# Nanobody design against an archaeal ArnR1-like protein

The target is an ArnR1-like winged helix-turn-helix domain-containing protein from Archaea.

Target sequence: MHYKREGLDIIMMLLSSMKERRTITQIMHAARLDTRTSSKYVQILLKRGLIERIDDGGGRVCYNITEKGSRFLLLCEELKNILKDNASEEISLIYI

Starting nanobody, numbered sequentially rather than by an antibody scheme: QVQLQESGGGLVQAGGSLRLSCAASGSVLLIMEAGWYRQAPGKQRELVAHSLSPDTLTYADSVKGRFTISRDNAKNTVYLQMNSLKPEDTAVYYCNAAIIDDDLELYNYWGQGTQVTVSS

In silico complex, binder last:
Amino acid sequence: MHYKREGLDIIMMLLSSMKERRTITQIMHAARLDTRTSSKYVQILLKRGLIERIDDGGGRVCYNITEKGSRFLLLCEELKNILKDNASEEISLIYI
Amino acid sequence: QVQLQESGGGLVQAGGSLRLSCAASGSVLLIMEAGWYRQAPGKQRELVAHSLSPDTLTYADSVKGRFTISRDNAKNTVYLQMNSLKPEDTAVYYCNAAIIDDDLELYNYWGQGTQVTVSS
């Protein structure tokens, strides 16, 4: 039996970690993801406008959550809390 | 520790084609993002094509349908296929890429540029 993290759970973890400016290495460590997987999620989050790219003045690329990303994260957290209050052990949101 | 080298520029007749290459050398683990910019004399540098990922591509309106950005991950190379070239495409073309190195650091790099000249 393989246990898999839901894509939404990974996204919420990544967004939460990027409430402060983060490098790709810091993102990888926070989410316990390899380089390829972390890069794919970062690209998804950039495409959706949930995070933004920031240069740190020396050419290093960092990422930070956007206002849209913060709203997204808060809504996701609120949904998980509602389901837990109804004795739900895990949130598995319906994706249409 | 990473360097970008453009090639493939030159002189071409209007209506012709060129393929620009941008080879990333050195400590290259993964090309995250890549793009092509151009600068004509007396003008500001402008975006031509951008690859957020291999499958998410953006083009300037002036080049849509004529130019195609692509990548070859095995060669750490980014391409710009330029078809139906016009005199107004004359510019120095610059490669830009955000690259994760072997130390897992992500930096943005620029190439030195390659001249494209389209004659009528």

All structures here, and all verdicts on whether binding rises, falls or holds, come from computation rather than measurement.

## Round 1: Tyr107Phe

The binder's Tyr107, in CDR3, lies against the target's Gly59 and Arg60. Is this binder improved by Tyr107Phe, which removes the ring's hydroxyl?

It appears not; predicted binding hardly changes, and the starting design remains the incumbent, the best so far. Phenylalanine covers the same two residues, suggesting that the ring does most of the work.

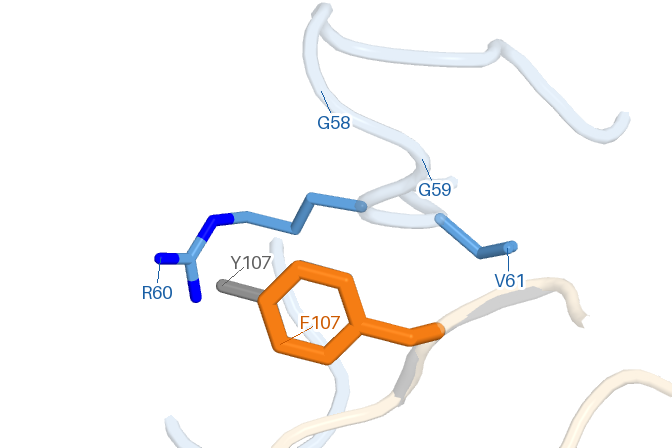
Tyr107Phe beside target Gly59 and Arg60, with the old side chain gray, the new one orange and target residues blue. Only one of the repeated predictions is pictured each time, with dashes for its possible hydrogen bonds; the text goes by what most predictions agree on, which may be fewer bonds.

## Round 2: Asp102Arg

The binder's Asp102, also in CDR3, has no lasting contact with the target. Can reversing its charge with Asp102Arg be regarded as beneficial?

Yes, predicted binding improves greatly, and the variant becomes the incumbent. The contacts do not explain why: arginine finds no steady partner either, and the binder's Met32 stops packing on target Gln43. Interrupting a run of three aspartates might help the loop adopt its binding shape.

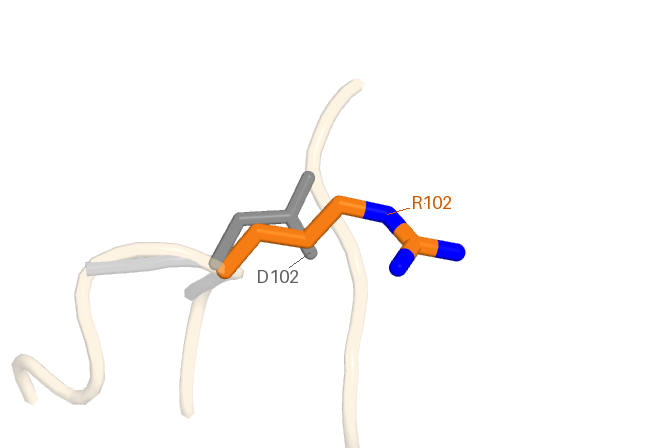
Asp102Arg, with no target residue near enough to draw.

## Round 3: Asn108Ser

In CDR3, the binder's Asn108 hydrogen-bonds to target Arg53 and pairs backbone to backbone with Gly59. Does Asn108Ser leave affinity intact?

No, predicted affinity actually increases, and the substitution is carried forward. Serine keeps both bonds, while the binder's Met32 regains its packing on target Gln43. A smaller polar side chain may fit more comfortably against the target's strands.

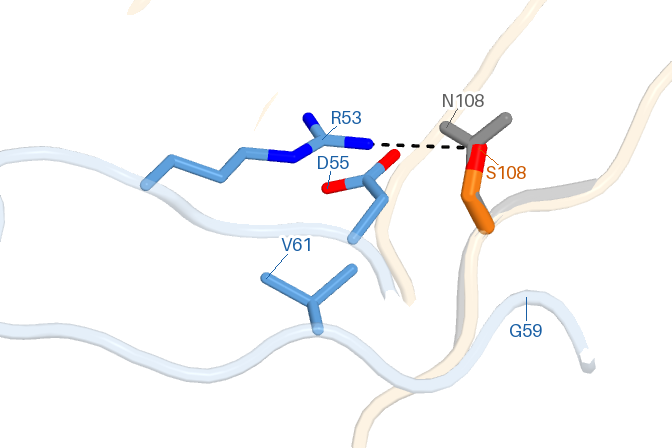
Asn108Ser near target Arg53, Asp55, Gly59 and Val61.

## Round 4: Thr56Tyr and Ile100Tyr

The binder's Thr56, in CDR2, rests on target Lys47, and its Ile100, in CDR3, on Thr35. With tyrosine at both positions, the variant binds about as well as the incumbent: true or false?

False; it is predicted to bind far worse and is dropped. Tyr56 still meets target Lys47, and Tyr100 adds packing on Ile24 and a hydrogen bond to Ser39. However, the binder's Glu105 trades a salt bridge with target Arg60 for a hydrogen bond to Thr25. A bulky ring may displace CDR3, though neither substitution can be blamed individually.

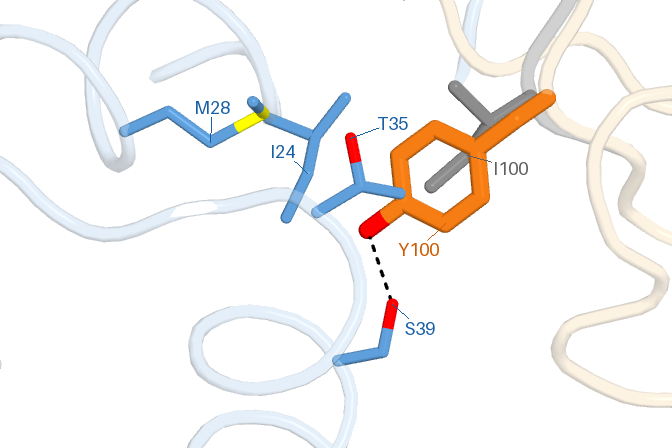
Ile100Tyr among target Ile24, Met28, Thr35 and Ser39.

## Round 5: Ile100Leu and Tyr107Gly

The binder's Ile100 packs on target Thr35, while its Tyr107 covers Gly59 and Arg60 and, in this incumbent, hydrogen-bonds to Arg60. Is the binder improved by Ile100Leu with Tyr107Gly?

It appears not; modelled binding worsens sharply, and the incumbent stays. Both new residues only graze the target. In the binder's CDR1, Leu29 leaves target Thr35, and Met32 exchanges packing on Gln43 for Ile24. Glycine removes a broad contact surface and may loosen the loop, but leucine could share the blame.

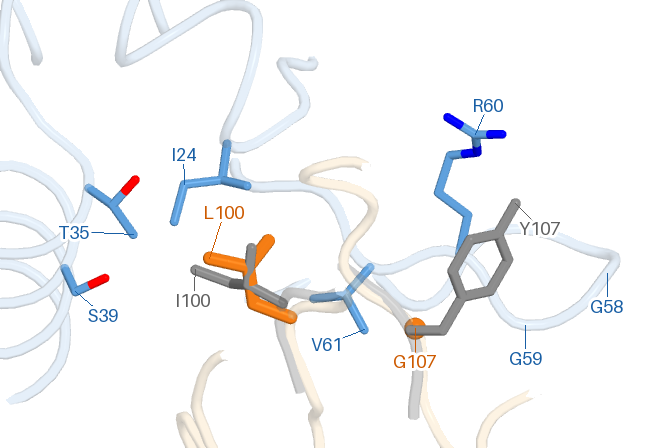
Tyr107Gly and Ile100Leu with target Ile24, Thr35, Gly59 and Arg60.

## Round 6: Leu29Gln and Leu104Pro

The binder's Leu29, in CDR1, packs on target Thr35, and its Leu104, in CDR3, makes a backbone hydrogen bond with Thr25. Can Leu29Gln with Leu104Pro be considered beneficial for engaging the target?

Yes, the pair is predicted to be beneficial, and both join the incumbent. Gln29 keeps the packing and adds a hydrogen bond to target Thr35, while Pro104 keeps the backbone bond and settles against Met28. The binder's Ile100 also reaches target Ile24, although its Leu52 loses a backbone bond to Gln43. An amide suits a threonine neighbor, and proline may stiffen the loop, but their contributions cannot be separated.

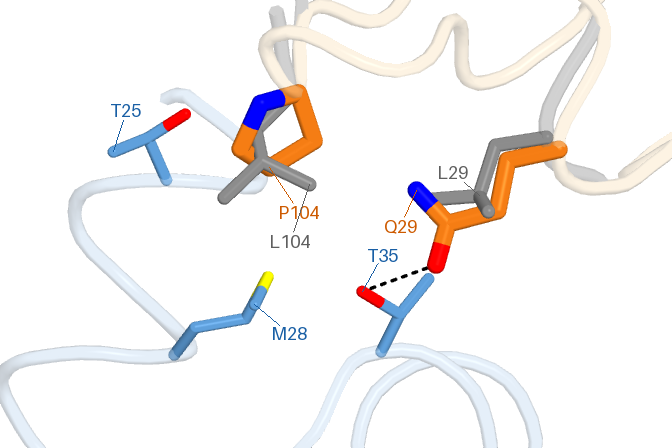
Leu104Pro and Leu29Gln with target Thr25, Met28 and Thr35.

## Round 7: Met32His and Ser53Asn

The binder's Met32 packs on Ser39 and Gln43 of a target helix, with a backbone hydrogen bond to Gln43. Its Ser53, in CDR2, also touches Gln43. Does Met32His with Ser53Asn preserve affinity?

No, computed affinity drops, and neither is kept. His32 retains the old contacts and adds packing on target Val42 and hydrogen bonds to Ser39 and Tyr63. Asn53, however, only brushes Gln43, and the binder's Ile100 loses target Ile24. The new bonds may not repay the cost of taking polar groups out of water.

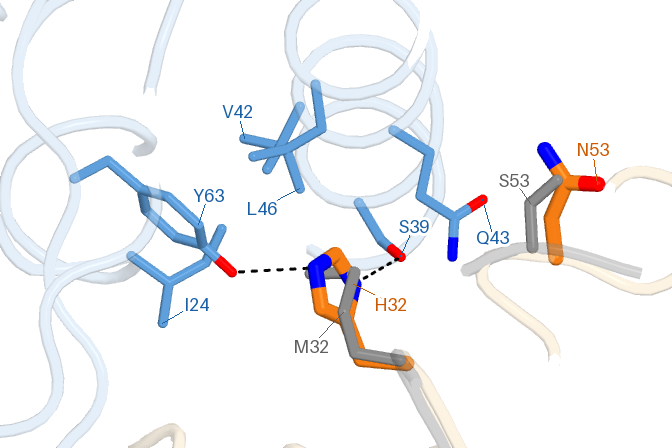
Met32His and Ser53Asn near target Ser39, Val42, Gln43 and Tyr63.

## Round 8: Ser108Tyr

The binder's Ser108 hydrogen-bonds to target Arg53 and to the backbone of Gly59. Is it true that the Ser108Tyr variant and the incumbent bind about equally?

It is false; the variant's predicted binding is much weaker, so serine stays. Tyrosine keeps the backbone pairing and packs on target Val61, but gives up the bond to Arg53. Extra packing apparently cannot replace a compact hydrogen-bonding partner here.

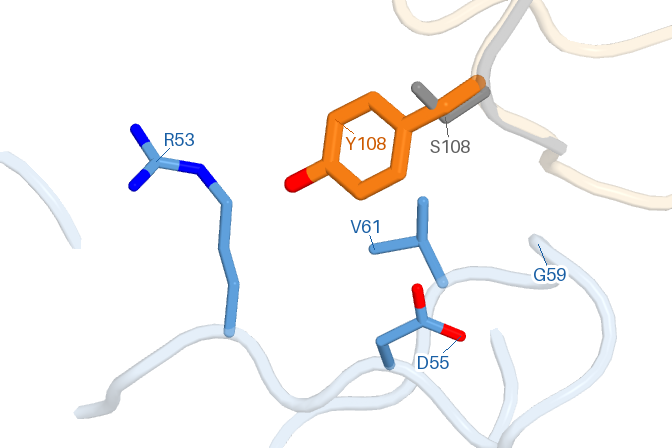
Ser108Tyr near target Arg53, Asp55, Gly59 and Val61.

## Round 9: Thr56Lys and Ser108Trp

The binder's Thr56 touches target Lys47, and its Ser108 bonds to Arg53 and Gly59. Do Thr56Lys and Ser108Trp make a better binder?

It appears not; predicted binding falls steeply, and both are discarded. Trp108 keeps the backbone pairing and leans on target Arg53 and Val61, but loses the Arg53 hydrogen bond, as tyrosine did. Lys56 still touches target Lys47, bringing like charges together. Either could be costly.

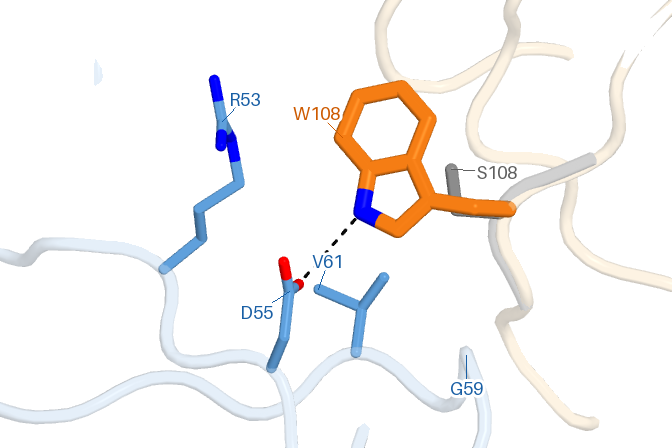
Ser108Trp with target Arg53, Asp55, Gly59 and Val61.

## Round 10: Leu106Met

The binder's Leu106, in CDR3, nestles against target Ile24, Val61 and Tyr63, and pairs with the backbone of Val61. Can Leu106Met be regarded as beneficial?

No, it is inconsequential for predicted binding, so the incumbent keeps leucine. Methionine reproduces all these contacts. This hydrophobic patch seems to accept either nonpolar side chain, probably because they are similar in size.

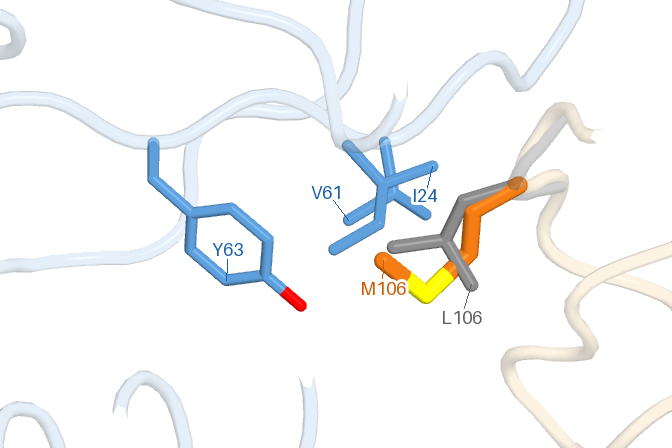
Leu106Met against target Ile24, Val61 and Tyr63.

## Round 11: Met32Val

The binder's Met32 lies along target Ser39 and Gln43, its backbone bonded to the latter. Does Met32Val leave affinity intact?

No, modelled affinity drops, and methionine is retained. Valine preserves the backbone bond but loses the packing on both residues, and is probably too short to reach the helix. Since the histidine variant kept its reach and still lost ground, reach alone may not be enough.

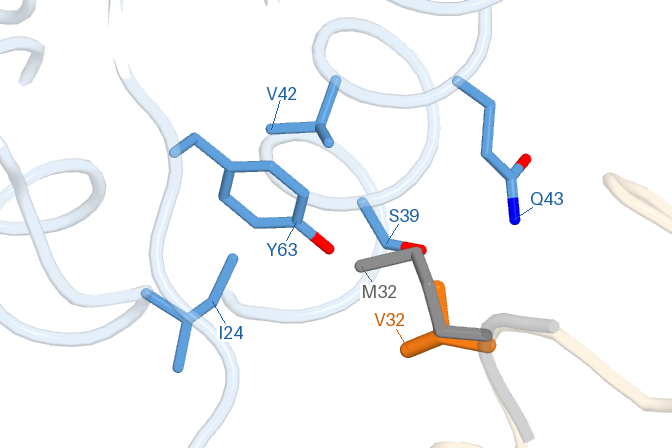
Met32Val near target Ser39, Val42 and Gln43.

## Round 12: Glu33Gln and Tyr107Gln

The binder's Glu33, in CDR1, forms a salt bridge with target Arg53, and its Tyr107 engages Gly59 and Arg60. With glutamine at both positions, binding stays about the same: true or false?

False; the variant is predicted to bind worse and is set aside. Gln33 offers Arg53 only a neutral hydrogen bond, Gln107 touches Gly59 alone, and the binder's Ile100 slips off target Ile24. Weaker engagement of both target arginines is a plausible cause.

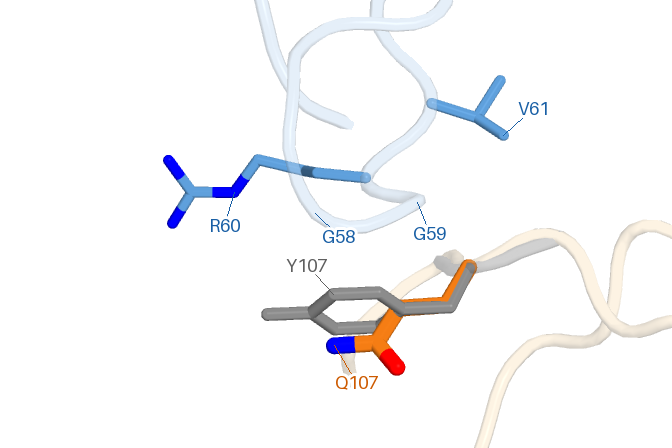
Tyr107Gln beside target Gly58, Gly59, Arg60 and Val61.

## Round 13: Ile100Leu

The binder's Ile100 spans target Ile24 and Thr35. Is the binder improved by Ile100Leu on its own?

It appears not; computed binding worsens, and isoleucine stays. Leucine holds on to Thr35 but loses Ile24. The two side chains are isomers, so shape is the likely issue: isoleucine branches nearer the backbone, which may position it to touch both partners.

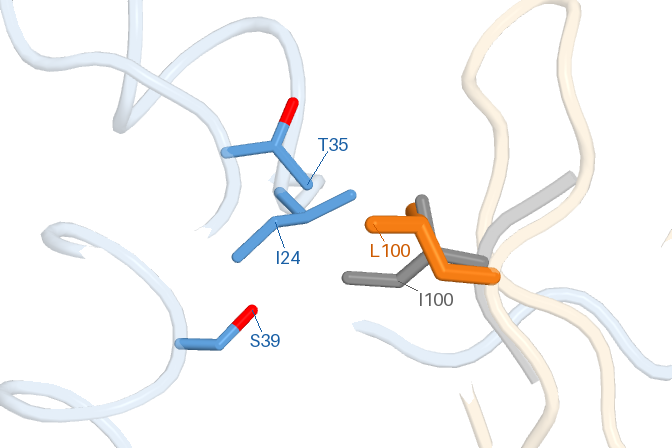
Ile100Leu among target Ile24, Thr35 and Ser39.

## Round 14: Leu52Ile and Leu106Tyr

The binder's Leu52, in CDR2, packs on target Leu46 and Lys47, while its Leu106 sits on Ile24, Val61 and Tyr63. Can Leu52Ile with Leu106Tyr be counted as beneficial?

No, the pair is predicted to be highly detrimental, and the incumbent stands. The variant cannot be placed on the target reliably, so its contacts are unknown. Tyrosine may overfill a patch that accepts leucine and methionine, but isoleucine's altered branching could also matter.

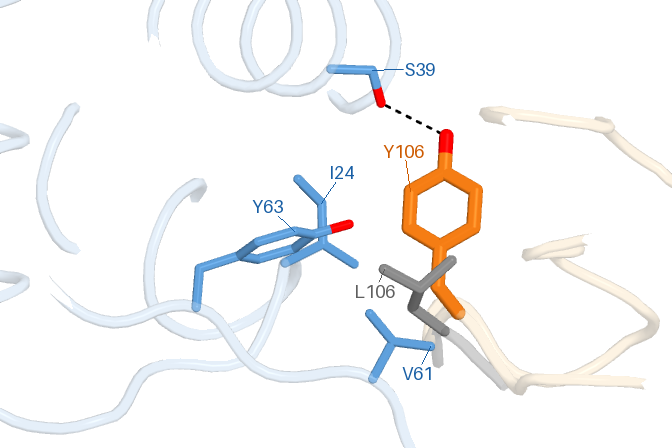
Leu106Tyr with target Ile24, Ser39, Val61 and Tyr63.

## Round 15: Leu52His and Glu105Asp

The binder's Leu52 rests on target Leu46 and Lys47, whereas its Glu105, in CDR3, only skims Ile24, Thr25 and Arg60. Is affinity preserved with Leu52His and Glu105Asp?

No, predicted affinity drops a long way, and neither is adopted. His52 abandons both partners and just grazes target Gln43. Asp105 gains hydrogen bonds to target Thr23 and Thr25, but the binder's Pro104 loses Met28 and its Ser108 loses the bond to Arg53. Lost hydrophobic packing and a shifted CDR3 may both contribute.

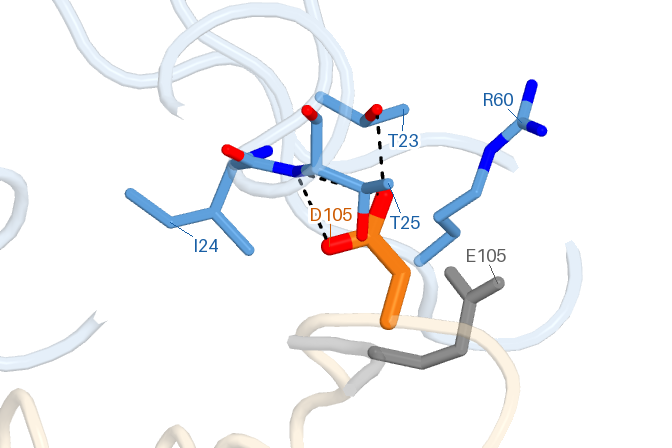
Glu105Asp near target Thr23, Ile24, Thr25 and Arg60.

## Round 16: Ala98Phe and Tyr107Ile

The binder's Ala98, in CDR3, has only glancing contact with target Arg53 and Val61, and its Tyr107 covers Gly59 and Arg60. Is it true that Ala98Phe with Tyr107Ile binds about as well as the incumbent?

It is false; modelled binding is far worse, and the pair is rejected. Phe98 packs on target Arg53 and Val61, but the binder's Ser108 loses its bond to Arg53, and Ile107 makes only faint contact. One ring may crowd the strands, while the loss of the other leaves Arg60 uncovered.

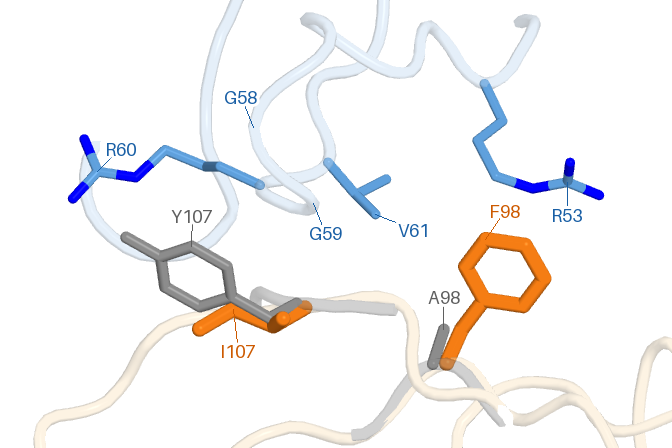
Tyr107Ile and Ala98Phe with target Arg53, Gly59, Arg60 and Val61.

## Round 17: Glu33Phe and Tyr107Gln

The binder's Glu33 pairs its charge with target Arg53, while its Tyr107 holds Gly59 and Arg60. Is the binder improved by Glu33Phe with Tyr107Gln?

It appears not; predicted binding worsens greatly, leaving the incumbent in place. Phe33 packs on target Leu46, Arg53 and Tyr63, but the salt bridge disappears, as does the bond from the binder's Ser108 to Arg53. Gln107 scarcely reaches the target. Round 12 also had Gln107 and lost less, suggesting that Arg53 prefers a polar partner at binder position 33.

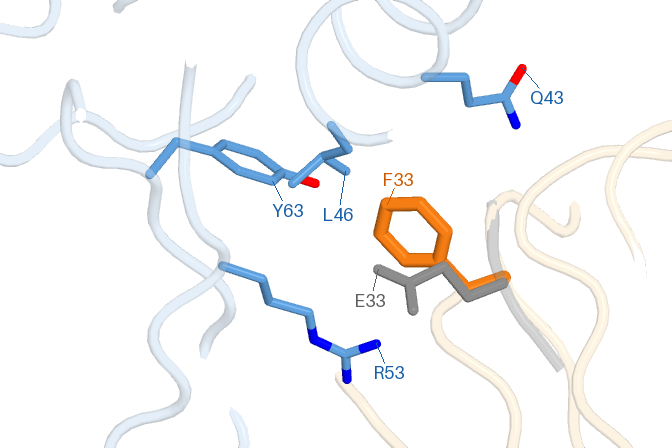
Glu33Phe among target Gln43, Leu46, Arg53 and Tyr63.

## Round 18: Leu52Val and Tyr107Glu

The binder's Leu52 contacts target Leu46 and Lys47, and its Tyr107 lies over Gly59 and Arg60. Can Leu52Val with Tyr107Glu be regarded as beneficial?

No, the prediction is that it is strongly detrimental, and the incumbent is unchanged. Val52 keeps target Leu46 and gains a backbone bond to Gln43, but loses Lys47. Glu107 touches only Gly59, forming no salt bridge with Arg60 despite their opposite charges. Reduced packing at both sites probably accounts for the decline.

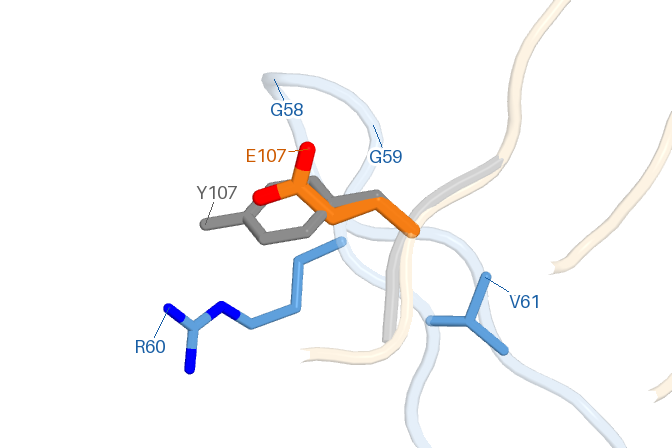
Tyr107Glu beside target Gly58, Gly59, Arg60 and Val61.

## What this target asks of a binder

The best design is the one from round 6, carrying Leu29Gln, Asp102Arg, Leu104Pro and Asn108Ser. It is predicted to bind far better than the starting nanobody, with a confidently modelled interface.

Final sequence: QVQLQESGGGLVQAGGSLRLSCAASGSVQLIMEAGWYRQAPGKQRELVAHSLSPDTLTYADSVKGRFTISRDNAKNTVYLQMNSLKPEDTAVYYCNAAIIDRDPELYSYWGQGTQVTVSS

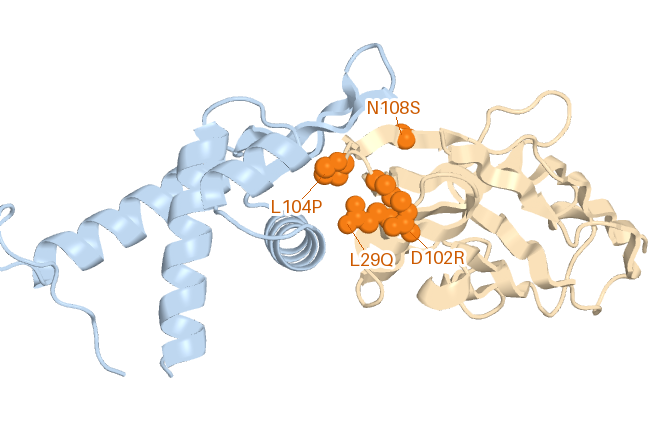
The final complex, with the target pale blue, the binder pale orange and side chains that differ from the start as orange spheres.

Along the target's strands, the predictions favor a CDR3 that pairs its backbone with Gly59 and Val61. Binder position 106 suits leucine or methionine against target Ile24, Val61 and Tyr63. Position 107 appears to need an aromatic ring over target Gly59 and Arg60, although its nonaromatic replacements were tried only alongside other substitutions. Target Arg53 is best served by the binder's acidic Glu33 and small, polar Ser108.

On the target's helices, the predictions favor the binder's Met32 against Ser39 and Gln43, its Leu52 against Leu46 and Lys47, and its Ile100 across Ile24 and Thr35. The binder's Gln29 and Pro104, meeting target Thr35 and Met28, are favored as a pair. Arginine is strongly preferred to aspartate at binder position 102, despite having no steady contact.

The predictions discourage new bulky rings around target Arg53, shorter side chains at binder positions 32 and 52, and removing the ring at 107. Added contacts repeatedly accompany weaker predicted binding when established ones are lost, so the modelled preference is for side chains that fit without disturbing their neighbors.